# Shaping a minibinder against a hydrogenase maturation protease

The target is a hydrogenase maturation protease from the TACK group, possibly a single domain of it: MKYLIACLGSPLMGDDSIGLAVAHELAKRGYEVVACGSDLSPVLTRMEDIDLLIVVDAIDLGAKPGSVFVLKLEEVNEVPARTSHTIGVISMLKIMMKVFQKPMDTYLVGVQPERVKHSTELTPKVRLAINEVVVKVEELIKEFQENKS

The starting binder has 74 residues: QPWYTLEPNGPNGDGEPTITFRGSTKPFTVAEFEEIKAEVRRLFRRLIKATSSAEKERIQREIFDYVAANGMPI

In silico complex, binder last:
């Protein structure tokens, strides 16, 4: 039925801005996307109306820089997060799911960052991941829509 | 996939309904959980209205602290 793509990112913090670049590409393709800063407050007003949430963010899991992850939210509760940002996003999503109690598929599509420091640029490995992230998001939406019929 | 398990007669089978969150052994009565949800929803409404990143960060920390103080696992 309804989906939302929530892209997190800070424009001045290097690879932490990957979600903003992905949001730009997804918006150009006509998807329902919201660009969030460092928190999920824009999603809170939509929780009662959506059946699929896809969160795009830089996620530090200790993998090779530029690696793309597709994680279902309940799978993440046993994955070691490496940054306070990633811990905060996952924690807030879990609280939201418990409090709203609405059945909703929730995915994190993440890119392993290389550098999260003051910069307007993505590192080359993370920049190259943009198209893979877009494809993963499109696949999740297509699969969701096909399973609903 | 449920984030919690409902025990209609409590943890010992002879009490009021309780909820136990996945990853926890601490049961809550349904009434206790409704209070937690109401307070967290109040904090969510404050977060939605917040306009500065410092205020948003402070409210998020308040949410995490409240949840931890009431033993709701994250």

The site is mostly helical. It includes the target's nonpolar L44, M92, I95, M96, V99 and F100, along with its polar or charged D39, S41, E48, E74, S91, K98 and Q101. The binder meets it with two helices and nearby strands and loops. All structures and effects described here are computer predictions, not measurements.

Each step alters the current lead, the best design so far, and is compared with it. Target residues are always labelled as such; all others belong to the binder.

## The two helices

Q: Step 1 is Q1T/F44L. Q1 only grazes target E74, while F44, in helix 1, rests against target L44, M96, V99 and F100. What follows?

A: Predicted affinity is lower. T1 makes no lasting contact, and the new leucine reaches only target L44. It is probably too small to span the nonpolar patch, though Q1T may contribute to the loss.

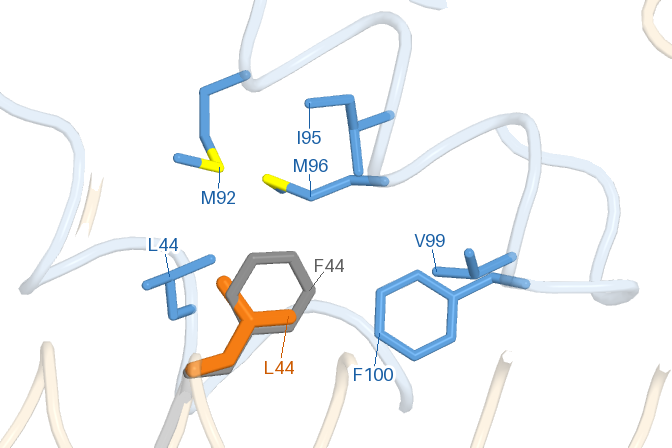
F44L beside target L44, M96, V99 and F100, with the old side chain in gray, the new one in orange and target residues in blue. In every panel, a dashed line is a polar contact in that particular model; only those that persist from model to model count as bonds in the text.

Q: F64, in helix 2, covers target G88, S91, M92 and I95, and loop residue M72 touches target I95. How does F64T/M72A fare in step 2?

A: It is predicted to destabilize the complex severely. No reliable binding arrangement emerges. Both substitutions strip nonpolar bulk from around target I95, a plausible cause, but their shares cannot be separated.

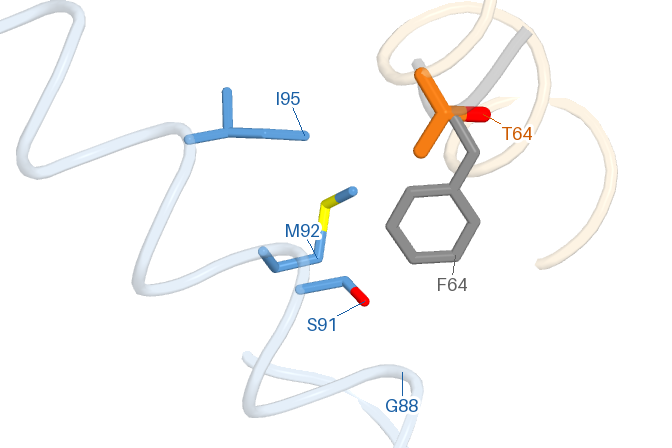
F64T with target G88, S91, M92 and I95.

Q: In helix 1, F33 lies against target Q101. What does F33I do in step 3?

A: Predicted affinity is much lower, and the binder's placement becomes uncertain. One contact at the rim hardly explains so large an effect. The ring may instead help support the binder's own fold.

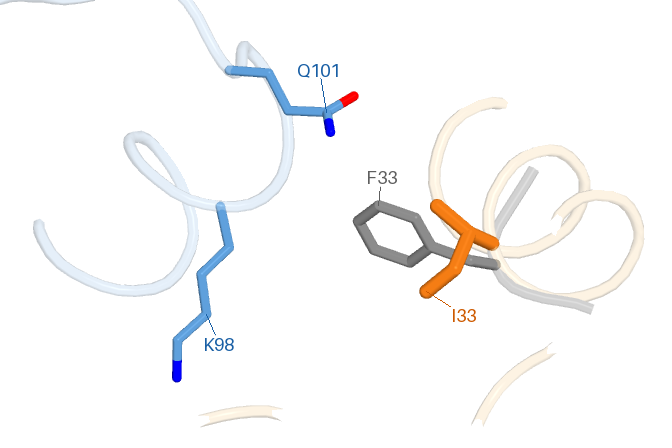
F33I, laid onto the earlier design's pose, near target K98 and Q101.

Q: Step 4 tries K37Q/Q60Y. K37 touches target V99 and hydrogen-bonds to target Q101, while Q60 sits against target M92. What is the effect?

A: The pair is predicted to destabilize the complex greatly, leaving no dependable model of it. Glutamine may lack the lysine's reach, or tyrosine may crowd the surface near target M92. Neither is tested alone.

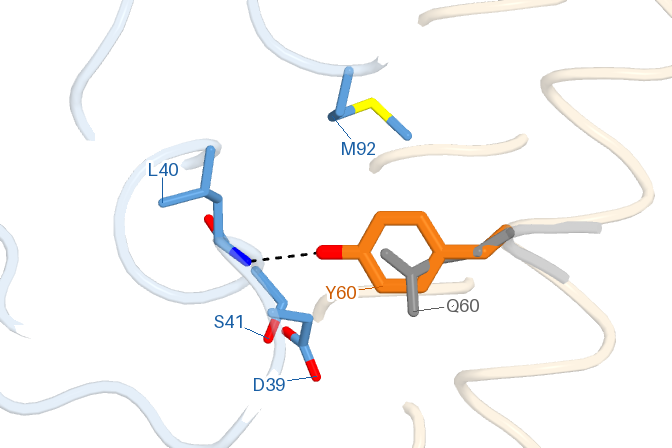
Q60Y with target D39, L40, S41 and M92.

## The loops and the rim

Q: Loop residue S24 has no persistent contact with the target. What comes of S24G in step 5?

A: Predicted affinity is higher, and this becomes the current lead. G24 also stays clear of the target, but Q1 now hydrogen-bonds to the backbone of target Q101, and R22 meets target E74. Meanwhile, target Q101 loses its hydrogen bond with Y4 and its close contact with F33. Glycine allows unusual backbone angles, so it may let the loop settle more comfortably.

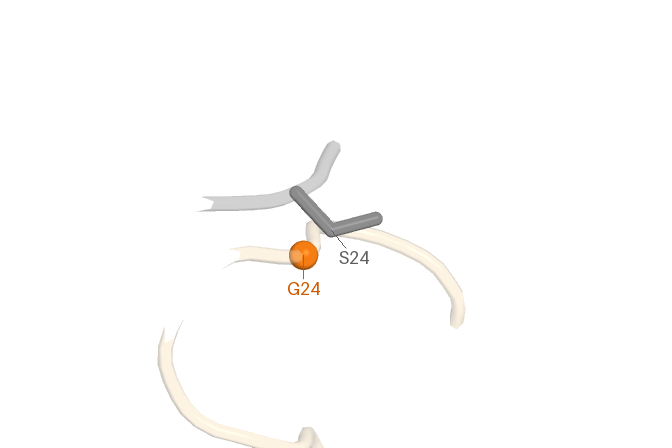
S24G, with no target residue close enough to be drawn.

Q: F33 now just brushes target K98 and Q101, and K56 forms a salt bridge with target D39. What happens with F33W/K56R in step 6?

A: The change is predicted to destabilize the complex. R56 keeps the salt bridge and W33 leans on target K98, but Q1 loses its hydrogen bond, W3 leaves target L73, and R22 leaves target E74. The larger ring may disturb this edge despite gains elsewhere, although the arginine could also be responsible.

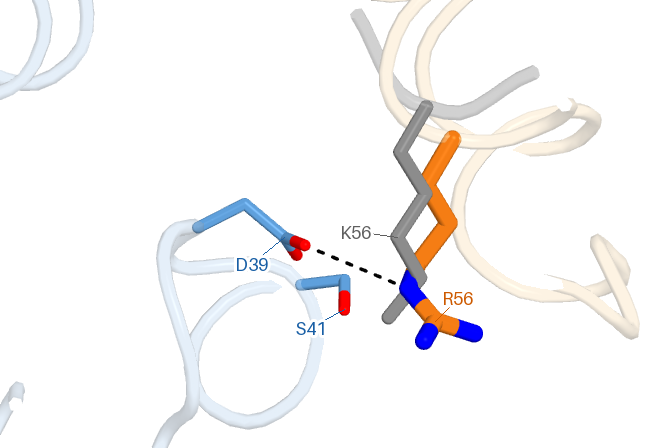
K56R with target D39 and S41.

Q: Step 7 is A68D/I74R. A68 has no regular partner on the target, and the terminal I74 lies against target S91 and I95. How does the design respond?

A: Predicted affinity is higher, so both substitutions join S24G in the current lead. R74 keeps both contacts and adds a hydrogen bond to target S91, while D68 stays off the target. Arginine's hydrocarbon stem and polar tip seem suited to this mixed surface, but an indirect effect of D68 remains possible.

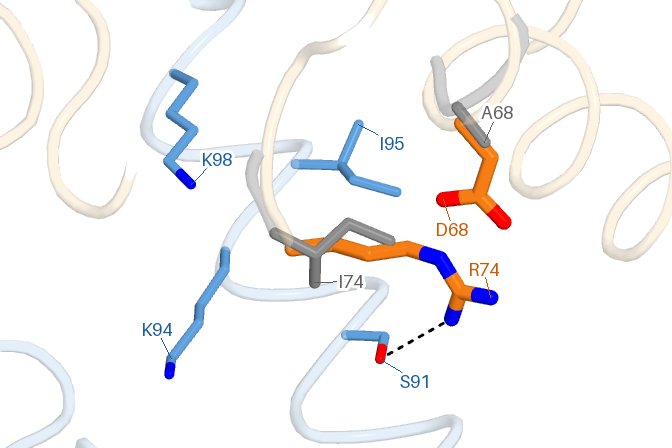
I74R and A68D with target S91, K94, I95 and K98.

## Around target I95 and V99

Q: V67, in helix 2, sits against target I95. What does step 8, V67E, bring?

A: Much lower predicted affinity. E67 still touches target I95, but the binder shifts. R22 loses its hydrogen bonds with target E74 and K98, and R41 its salt bridge with target E48. Pressing a charge against a nonpolar side chain is the likely cost.

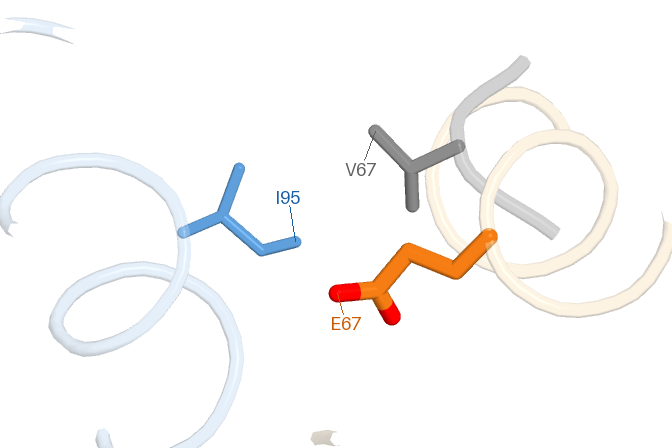
V67E with target I95.

Q: V40 touches target V99, and F44 currently spans target L44, M92, M96, V99 and F100. What is the result of V40M/F44W in step 9?

A: The pair is predicted to destabilize the complex strongly. M40 stays on target V99, but W44 and R41 both lose it. L47 also leaves target S41, and Q60 leaves target M92. The extra bulk may keep the helices from seating closely, though either substitution could be the cause.

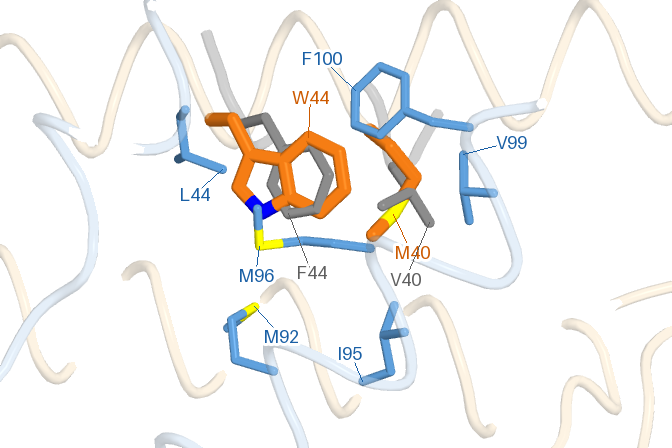
F44W and V40M with target L44, M92, I95, M96, V99 and F100.

Q: Step 10 introduces K56Y/M72K. K56 pairs with target D39, and M72 now lies along target I95 and K98. How does it turn out?

A: Predicted affinity is far lower, and the binder cannot be positioned with confidence. Tyrosine cannot form the salt bridge, and K72 would bring positive charge close to target K98. Either could account for the loss.

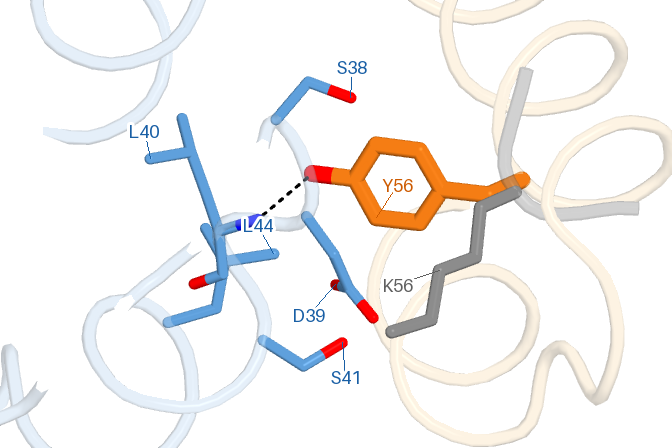
K56Y with target S38, D39, L40, S41 and L44.

## The flanks of the site

Q: Loop residue W3 spreads across target L73, E74, K94, M97 and K98. What about W3L in step 11?

A: It is predicted to destabilize the complex. L3 retains only target K98, and the backbone of R22 loses its hydrogen bond to that same lysine. Tryptophan's broad ring apparently covers a surface that leucine cannot.

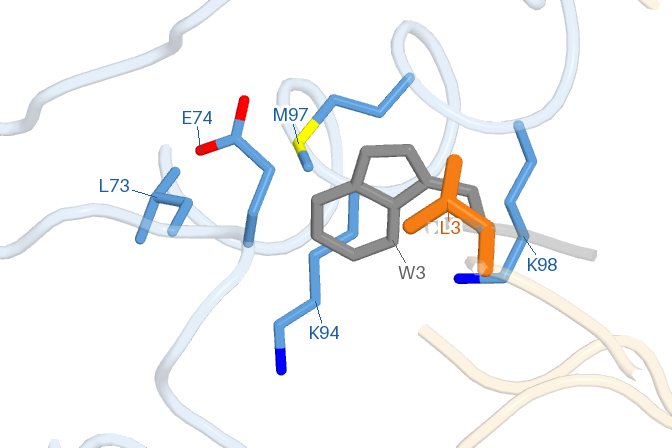
W3L with target L73, E74, K94, M97 and K98.

Q: R41, in helix 1, forms a salt bridge with target E48 and touches target V99 and F100. Where does R41Q lead in step 12?

A: Predicted affinity is essentially unchanged, and the current lead keeps R41. Q41 contacts only target V99, and R74 loses its hydrogen bond to target S91. The salt bridge seems to add little, perhaps because water competes for charges at the rim.

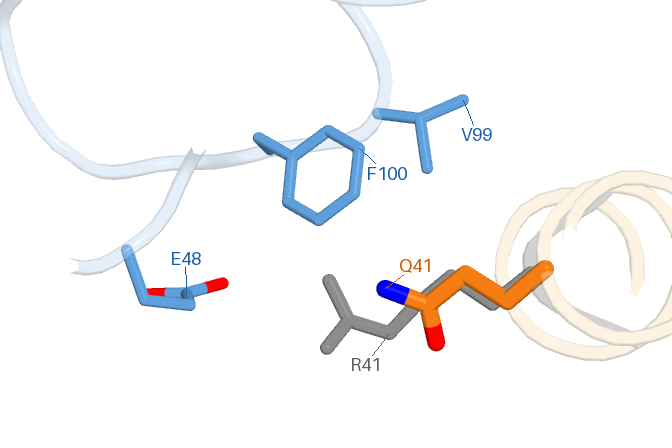
R41Q with target E48, V99 and F100.

Q: Step 13 is G23D/Q60L. Loop residue G23 makes no sustained target contact, and Q60 rests on target M92. What changes?

A: The pair is predicted to stabilize the complex and is carried into the current lead. D23 forms a salt bridge with target K98, and L60 touches target D39 as well as M92, although R22 gives up its hydrogen bonds to the target. Both the charge pairing and a nonpolar neighbour for the methionine could help; neither is isolated.

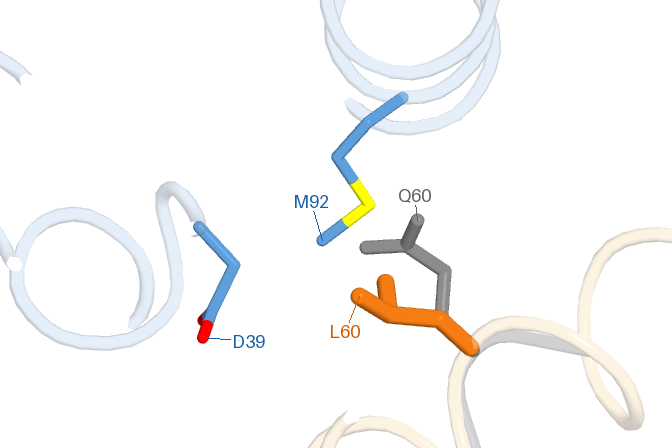
Q60L with target D39 and M92.

## The helical face and the tail

Q: F64 still covers target G88, S91, M92 and I95. How does F64Q perform on its own in step 14?

A: Predicted affinity is much lower. Q64 only skims target G88 and S91, and M72 slips off target I95. A flat, nonpolar ring probably fits the shallow surface over the glycine better than a polar side chain, which also agrees with step 2.

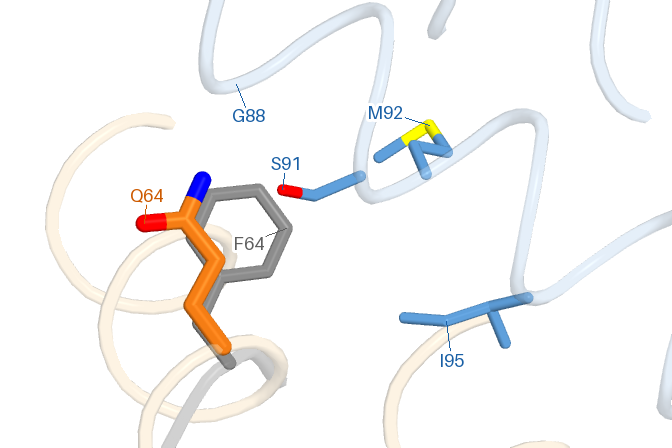
F64Q with target G88, S91, M92 and I95.

Q: I48, in helix 1, nestles against target L44 and T45. What does I48A do in step 15?

A: It is predicted to destabilize the complex substantially. A48 scarcely reaches target S41 and L44. The lone methyl group likely leaves a gap, which new contacts from F44, L47 and R22 do not offset.

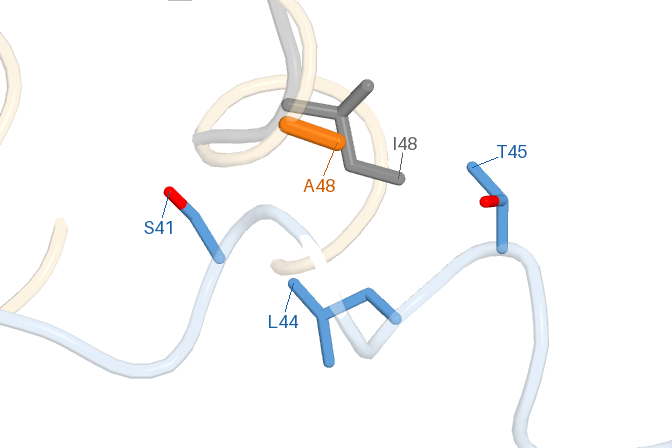
I48A with target S41, L44 and T45.

Q: Step 16 makes G24P/R74I. G24 is away from the target, while R74 hydrogen-bonds to target S91 and touches target I95. What is the outcome?

A: Predicted affinity is sharply lower. P24 remains off the target, and I74 touches target S91 without the hydrogen bond. M72 leaves target I95, and the backbone of P73 loses its hydrogen bond to target K98. The tail seems to loosen, but rigid proline may also strain the loop where glycine helped.

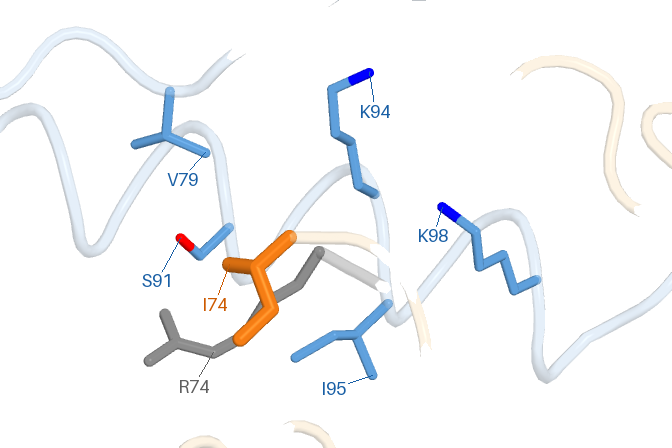
R74I with target S91, K94, I95 and K98.

Q: I63, in helix 2, now makes only glancing contact with target I95. What follows from I63K in step 17?

A: The substitution is predicted to destabilize the complex heavily, and no trustworthy placement is found. So faint a contact does not explain this. Lysine may bury a charge near the interface or upset the binder's own packing.

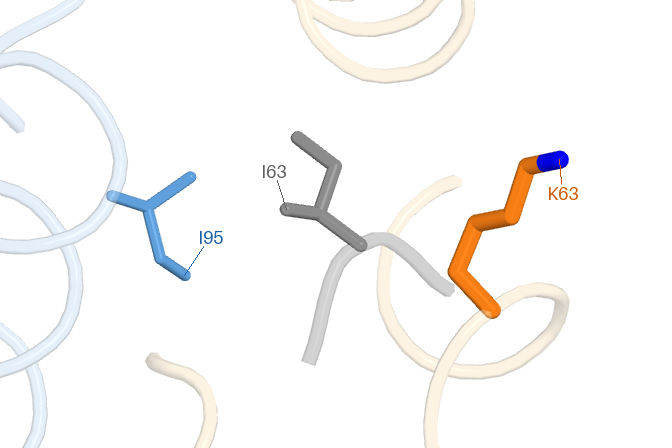
I63K, laid onto the earlier design's pose, near target I95.

## The resulting design

The best design comes from step 13 and carries G23D/S24G/Q60L/A68D/I74R: QPWYTLEPNGPNGDGEPTITFRDGTKPFTVAEFEEIKAEVRRLFRRLIKATSSAEKERILREIFDYVDANGMPR

Its predicted affinity is far higher than that of the starting binder, and its interface is modelled with confidence.

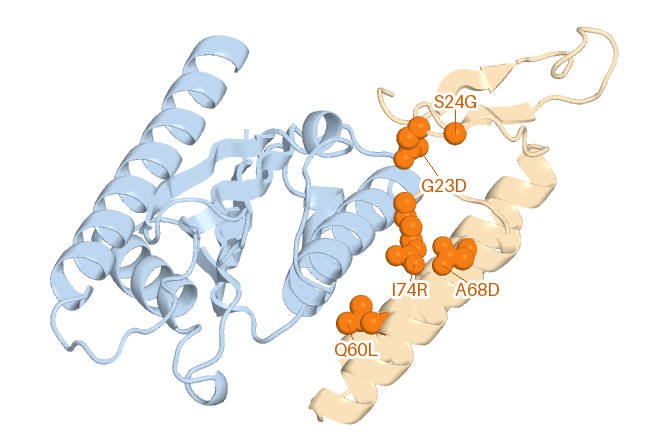
The whole final complex, with the target in pale blue, the binder in pale orange and side chains that differ from the start as orange spheres.

## What this target wants from a binder

The predictions favor a closely fitted nonpolar core. F64 covers target G88, S91, M92 and I95, with V67 and M72 also on target I95. F44 spans the patch from target L44 to F100, I48 fills the space by target L44 and T45, and W3 provides a broad ring at the flank. Single substitutions support W3, I48, F64 and V67, as well as F33 and I63, whose roles may be structural. The evidence for F44 and M72 comes only from paired changes.

Around that core, the predictions favor glycine at 24 and, less certainly because they are tested in pairs, an aspartate at 23 facing target K98, a leucine at 60 beside target M92, and an arginine at 74 reaching target S91. K56 pairs with target D39, whereas the salt bridge from R41 to target E48 appears dispensable.

The changes to avoid, by these predictions, are placing charged or polar side chains at 63, 64 or 67 near target I95, shrinking the side chains at 3, 33 or 48, and probably enlarging the pair at 40 and 44.